A lone histidine sits on a strand at the binding site of this target, a type II toxin-antitoxin system HicA family toxin from Actinomycetes. The site also includes a helix bearing a valine, lysines and acidic residues.

Target sequence: MVQVPGFRAMSGKDMLALLERELGYVVVKGRGKGSHQILRSPGRPQLTWALGKRDLAPVEVRKILVKDVGLTLEEAKEVIERG

Starting design, a 77-residue minibinder: MKIEDLDYSNPEELLEFYKEKFPKLSLDEKADVADRMIDIAMKKVSKGQLSEKELMEFWDVDSLMKKAVGEAIEANQ

This is the structural model for those sequences.
């Protein structure tokens, strides 16, 4: 079991809401096929989002916030605490 | 596609897949394959077959694949 201090499992729906509320991401009305959409936030990296993602393990939550969004570990933990 | 046959503990093999095979996939195939690879990697982690270090290296490749999916979506606009 991988230890992920400061991160918890989240539903995909809750994770999307957190990205929208805390980090200003917006779902771009996409031309993508199937369940994949683009998320954009001014000044932040674009994300590719899978609508059908149901549950995210704590390591997946960390990956999205730190590797994909580019937050520091501490910023990511603070975002999780506010959300 | 036989992504089940990849060695998820071998980051060089994963990167080679990303460079040589993944670009040839259609948009829908890229998205599906990237998500299926996450499912496989997470299953291996739960079984103790993939270490945290190896998972972190997998995440780097996943980020590259997801960026490519986004680029493909934008090219179809």
């Amino acid at each position: 079991m991988v230890q992920v201090p400061g991160f918890r499992a989240m539903s995909g729906k809750d994770m999307l809401a957190l990205l929208e509320r805390e980090l200003g991401y917006v779902v771009v009305k996409g031309r993508g096929k199937g369940s994949h959409q683009i998320l954009r936030s001014p000044g932040r990296p674009q994300l590719t989002w899978a609508l059908g993602k149901r549950d995210l393990a704590p390591v997946e939550v960390r990956k999205i916030l730190v590797k994909d969004v580019g937050l520091t570990l501490e910023e990511a933990k603070e975002v999780i605490e506010r959300g | 596609m036989k992504i089940e046959d990849l060695d998820y503990s071998n980051p060089e093999e994963l990167l080679e897949f990303y460079k040589e095979k993944f670009p040839k996939l259609s948009l829908d195939e890229k998205a599906d394959v990237a998500d299926r690879m996450i499912d496989i990697a997470m299953k291996k982690v739960s079984k103790g077959q993939l270490s945290e270090k190896e998972l972190m290296e997998f995440w780097d490749v996943d980020s590259l694949m997801k960026k490519a999916v986004g680029e493909a979506i934008e090219a179809n606009q």

Every structure and effect on binding described here comes from computation, not experiment. Substitutions always refer to the binder, and each step modifies the best design so far.

## Step 1

Q: Is the M56F, W59S, E74L variant an improvement over the starting design?

A: No, it is predicted to be far worse. On binder helix 3, Trp59 originally rests against target Val59, Glu60, Lys63 and Lys67, Met56 grazes that same helix, and Glu74 hydrogen-bonds to target Gln46. Serine would offer much less surface than tryptophan, but the variant cannot be placed reliably.

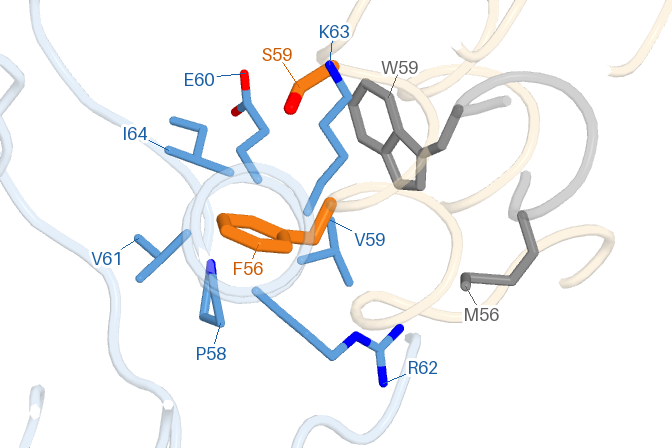
W59S and M56F on the earlier pose near target Val59, Arg62 and Lys63, with old side chains gray, new ones orange and target residues blue. Each close-up shows one of several predicted models, with close polar atoms joined by dashes; the description keeps to bonds found in a majority of the models.

## Step 2

Q: Should A31G with W59F be considered a downgrade?

A: Yes, a large predicted one. Glycine removes the methyl group that binder helix 2 sets against target His36, and phenylalanine shrinks the ring facing the target helix. With no trustworthy pose, neither can be singled out.

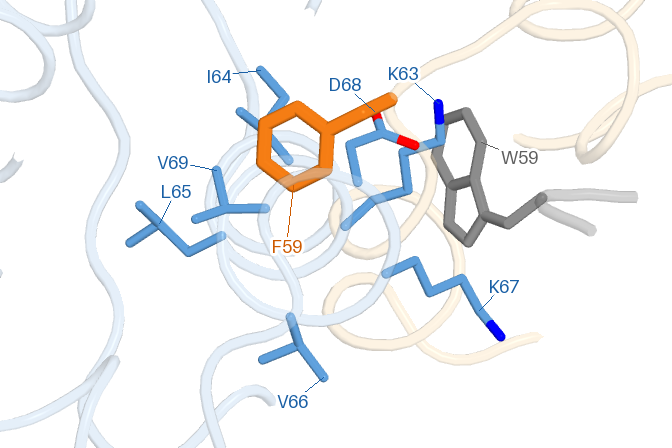
W59F on the earlier pose, near target Lys63 and Lys67.

## Step 3

Q: How does binding shift, if at all, with W59F, E74L and N76A?

A: Predicted binding drops sharply. Leucine cannot keep binder Glu74's hydrogen bond to target Gln46, while binder Asn76 has no lasting contact to lose. The modelled complex is too uncertain to reveal the cause.

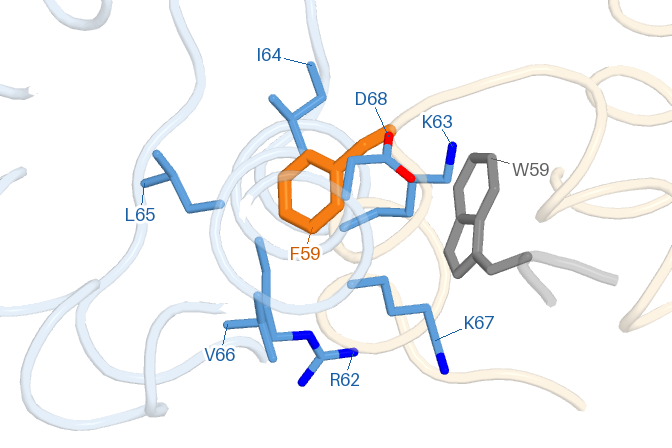
W59F overlaid on the earlier pose, beside target Arg62, Lys63 and Lys67.

## Step 4

Q: Which binds more tightly, the W59F, D62E, K66L variant or the starting design?

A: The variant, by prediction, and all three substitutions carry forward. Binder Phe59 keeps tryptophan's partners, and Glu62 preserves the salt bridge to target Lys63. Binder Leu66 retains the backbone hydrogen bond to target Thr48 while removing a positive charge near target Lys63, which gains a hydrogen bond with binder Ser63. Reduced repulsion plausibly helps, and since W59F also appears in losing variants, its companions seem to matter.

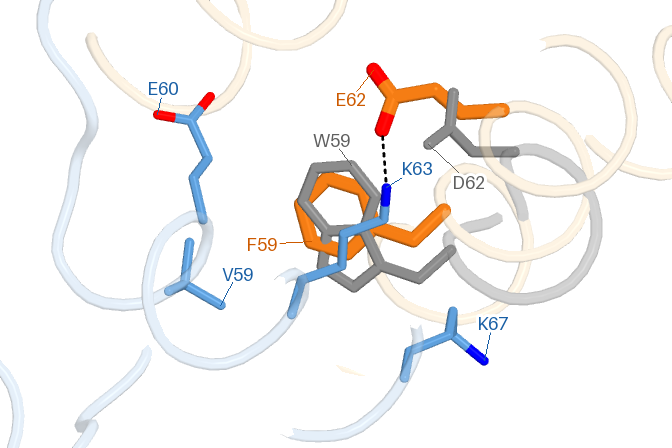
W59F and D62E with target Val59, Glu60, Lys63 and Lys67.

## Step 5

Q: Suppose A34N and I38Q are present. Does the binder become poorer?

A: Yes, it is expected to. On binder helix 2, Asn34 gains a hydrogen bond to target His36, but Asp35 loses its own and Ala31 loses its packing there. Polar Gln38 also gives up isoleucine's fit against target Leu51 and Arg54. These losses may outweigh the new bond.

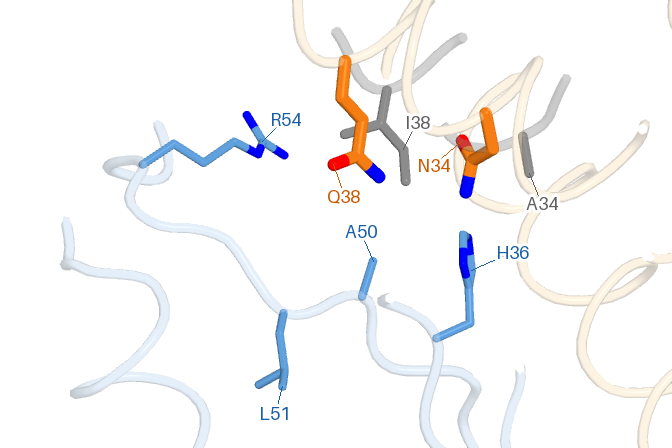
I38Q and A34N with target His36, Leu51 and Arg54.

## Step 6

Q: Do I38D, F59D and I73S improve on the best design so far?

A: No, modelled binding is far weaker. Binder Asp59 loses target Val59 and Lys67 and brings a negative charge near target Glu60. Binder Ser73 loses target Ile38, and binder Asp38 makes only glancing contact. Lost hydrophobic packing and added repulsion probably both contribute.

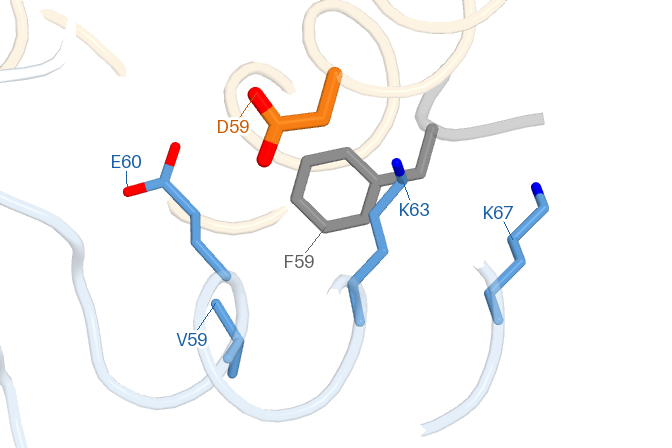
F59D with target Val59, Glu60, Lys63 and Lys67.

## Step 7

Q: Is the E52R, F59W, I73V variant a downgrade?

A: Yes, a severe one by computation, with no dependable pose. Arginine reverses the charge of binder Glu52, which pairs with target Arg62, so repulsion is plausible. Valine also shortens the side chain reaching target Ile38, and tryptophan's share cannot be separated.

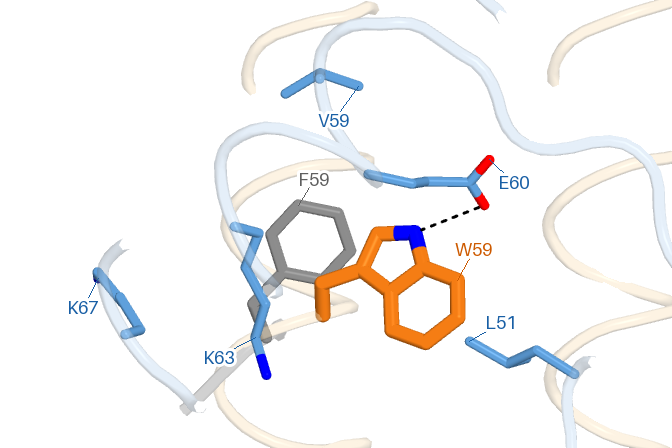
F59W with target Leu51, Val59, Glu60, Lys63 and Lys67.

## Step 8

Q: Which way, if any, does binding move with F59L and D60T?

A: It is predicted to move downward. Binder Leu59 no longer reaches target Lys67, and neutral Thr60 gives up the salt bridge to that lysine. The bridge from binder Glu62 to target Lys63 also disappears, suggesting a looser hold on both lysines.

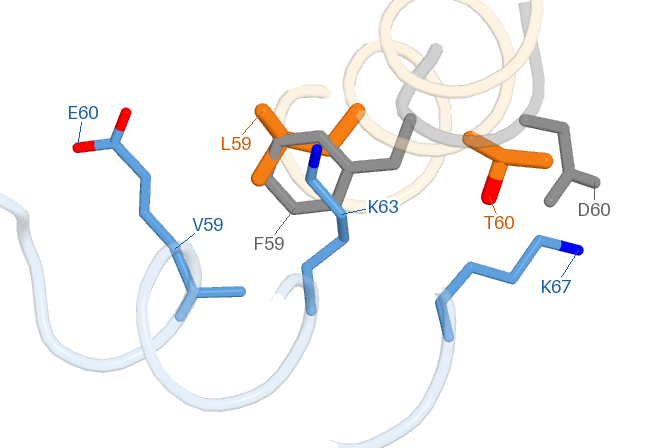
F59L and D60T with target Val59, Lys63 and Lys67.

## Step 9

Q: Compare the I3V, V69I variant with the best design so far: which binds more tightly?

A: The variant is predicted to, and both substitutions are kept. Binder position 3 lies in a loop without steady target contact, so Ile69 on helix 3 is the likelier contributor. It meets target His36 and Thr48 as valine does, perhaps filling the space better. Binder Glu74 loses a salt bridge to target Arg31, however, and the contacts alone do not explain the gain.

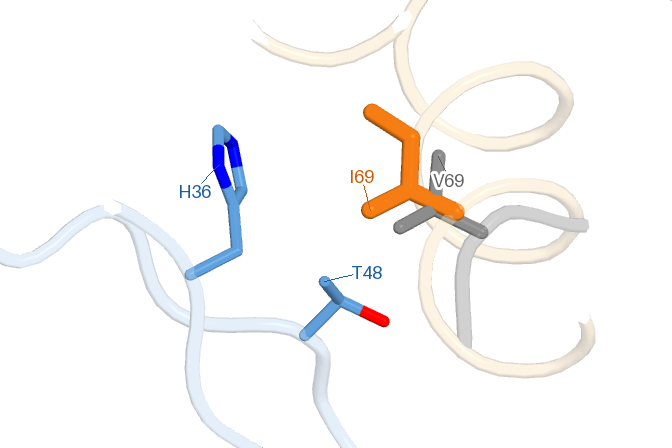
V69I with target His36 and Thr48.

## Step 10

Q: Would D35S, L66K and I69S make this a poorer binder?

A: Yes, a much poorer one in the prediction, with no reliable placement. Binder Lys66 presumably restores repulsion with target Lys63, while Ser69 removes bulk that lay against target His36 and Thr48. The replaced binder Asp35 makes only faint contacts.

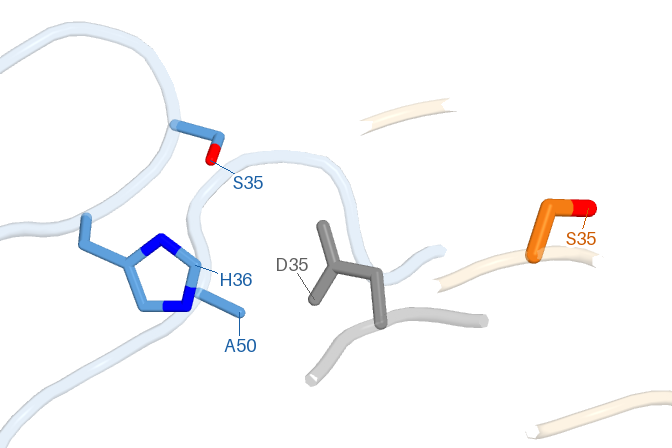
D35S on the earlier pose, near target Ser35, His36 and Ala50.

## Step 11

Q: Is the D28P, I38V, F59W variant an improvement?

A: No, it is a predicted step backward. Binder Trp59, though larger, loses phenylalanine's contact with target Lys67. On binder helix 2, Pro28 drops a faint contact with target Lys33, Val38 only grazes target Glu60, and Met42 stops resting on that glutamate. No single substitution is isolated.

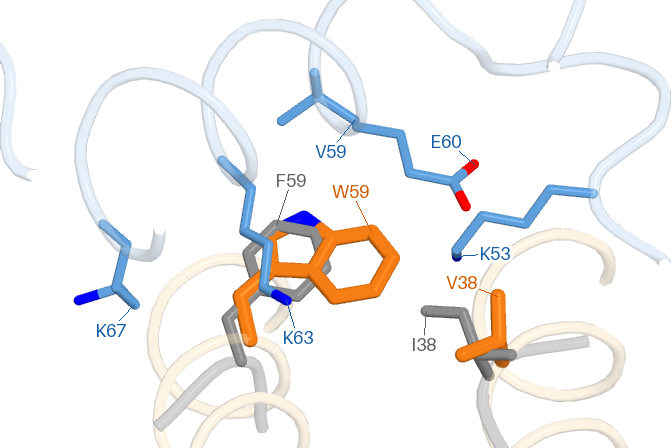
F59W and I38V with target Lys53, Val59, Glu60 and Lys67.

## Step 12

Q: Should D28Q, E74T and Q77Y count as a downgrade?

A: Yes, computed binding is far weaker. Binder Thr74 trades a salt bridge with target Arg40 for packing against target Ile38. The binder's terminal Tyr77 leans on target Arg31, and its Gln28 stays peripheral. The new packing may be a poor replacement for the charge pair.

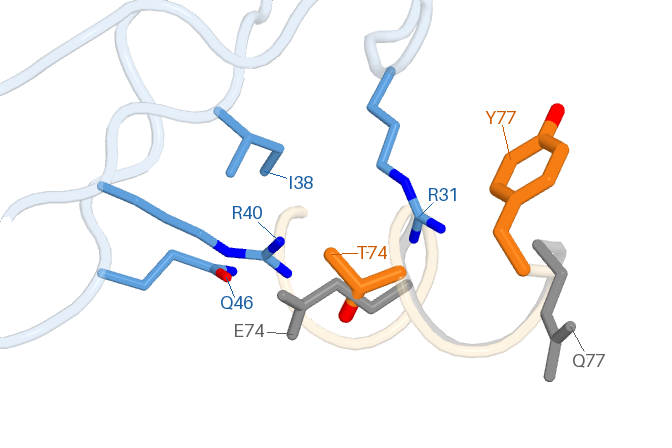
Q77Y and E74T near target Arg31, Ile38 and Arg40, with the old binder laid onto the new pose.

## Step 13

Q: How, if at all, do D7N, A31G and D35P shift binding?

A: Predicted binding shifts upward, and all three carry forward. On binder helix 2, Pro35 settles against target His36, which aspartate only brushes, while Gly31 gives up alanine's packing there. Binder Asn7, in a loop, has no steady contact. Proline's nonpolar ring may take over from alanine, which could explain why A31G is tolerated here.

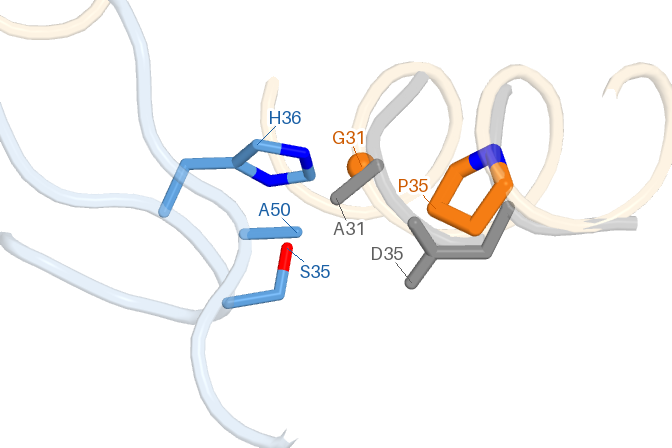
D35P and A31G with target Ser35, His36 and Ala50.

## Step 14

Q: Which binds more tightly, the G31S, P35T, V45Y variant or the best design so far?

A: The prediction favors the best design so far. Binder Ser31 hydrogen-bonds to target His36 and binder Tyr45 lies against target Val2, but threonine loses proline's close contact with the histidine. As in step 5, a new hydrogen bond there seems not to repay lost packing.

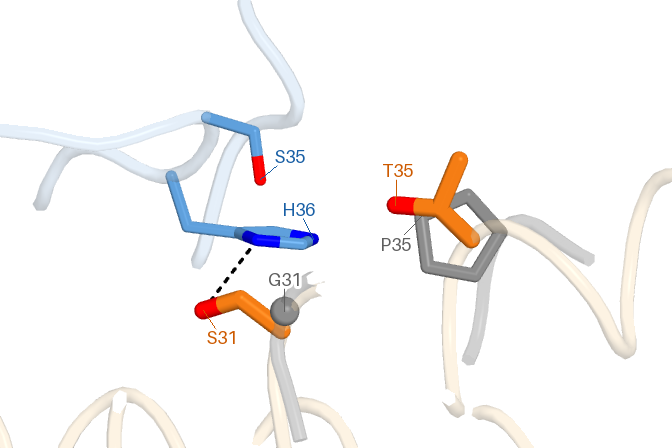
G31S and P35T with target Ser35 and His36.

## Step 15

Q: Suppose I38R and G70M are introduced. Does binding suffer?

A: Yes, it is expected to suffer greatly. Binder Arg38 forms a salt bridge with target Glu60 but approaches the target's positive Arg54 and Lys63. Binder Met70 adds packing with target Ile38 and Gln46, while binder Ile73 loses target His36. Repulsion or crowding may outweigh the added contacts.

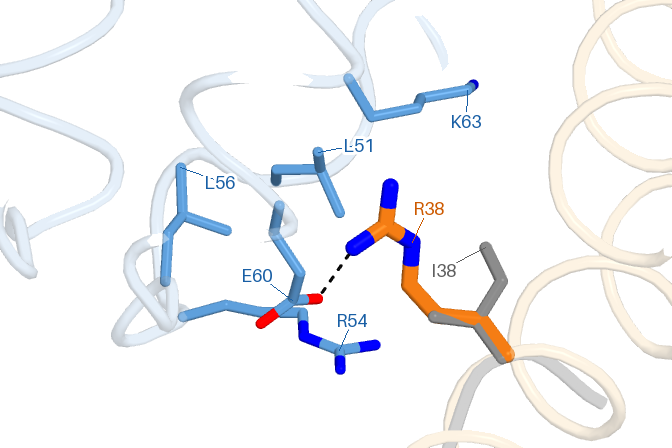
I38R with target Leu51, Arg54, Glu60 and Lys63.

## Step 16

Q: Are M56Q, E62P and Q77A an improvement?

A: No, they are a major predicted setback, leaving the pose unresolved. Proline removes binder Glu62's salt bridge to target Lys63 and may distort helix 3. Binder Met56 and Gln77 only skim the target, making E62P the likeliest, though unproven, cause.

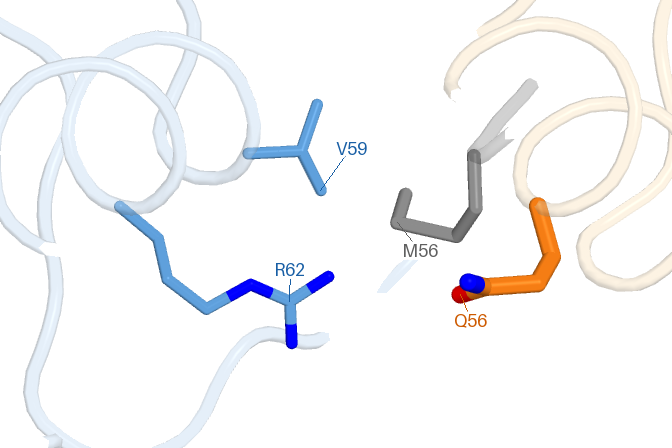
M56Q on the earlier pose, near target Val59 and Arg62.

## What the target wants

The overall best design comes from step 13 and is predicted to bind far better than the start, with a confidently modelled interface. It carries I3V, D7N, A31G, D35P, W59F, D62E, K66L and V69I.

Final sequence: MKVEDLNYSNPEELLEFYKEKFPKLSLDEKGDVAPRMIDIAMKKVSKGQLSEKELMEFFDVESLMLKAIGEAIEANQ

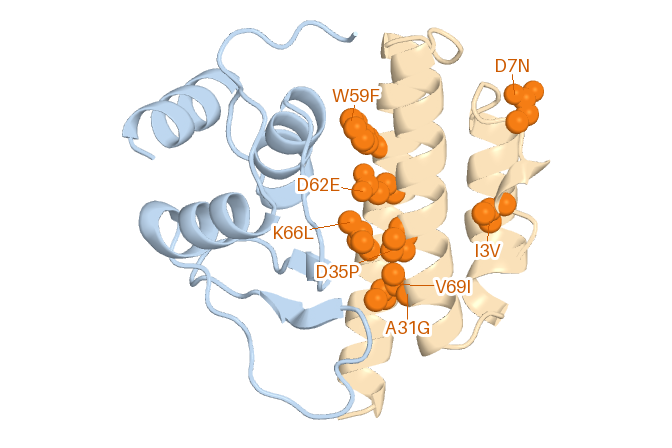
The final complex, with the target pale blue, the binder pale orange and side chains that differ from the start as orange spheres.

The predictions favor an interface carried mainly by binder helix 3. Against the target helix, they favor binder Phe59, with hydrophobic Met42 and Leu55, around target Val59. Acidic binder residues at 60, 62 and 74 pair with target Lys67, Lys63 and Arg40 respectively, and binder Ser63 hydrogen-bonds to target Lys63 and Asp68.

Against the target's strand residues His36, Ile38 and Thr48, they favor nonpolar binder side chains: Pro35, Ile69, Ile73 and Leu66, whose backbone supplies a hydrogen bond.

Because substitutions come in groups, each preference is an inference. Still, the predictions disfavor small polar residues at binder positions 59, 69 and 73, charges placed beside like charges, loss of the acidic partners, proline within helix 3, and trading packing at target His36 for a hydrogen bond.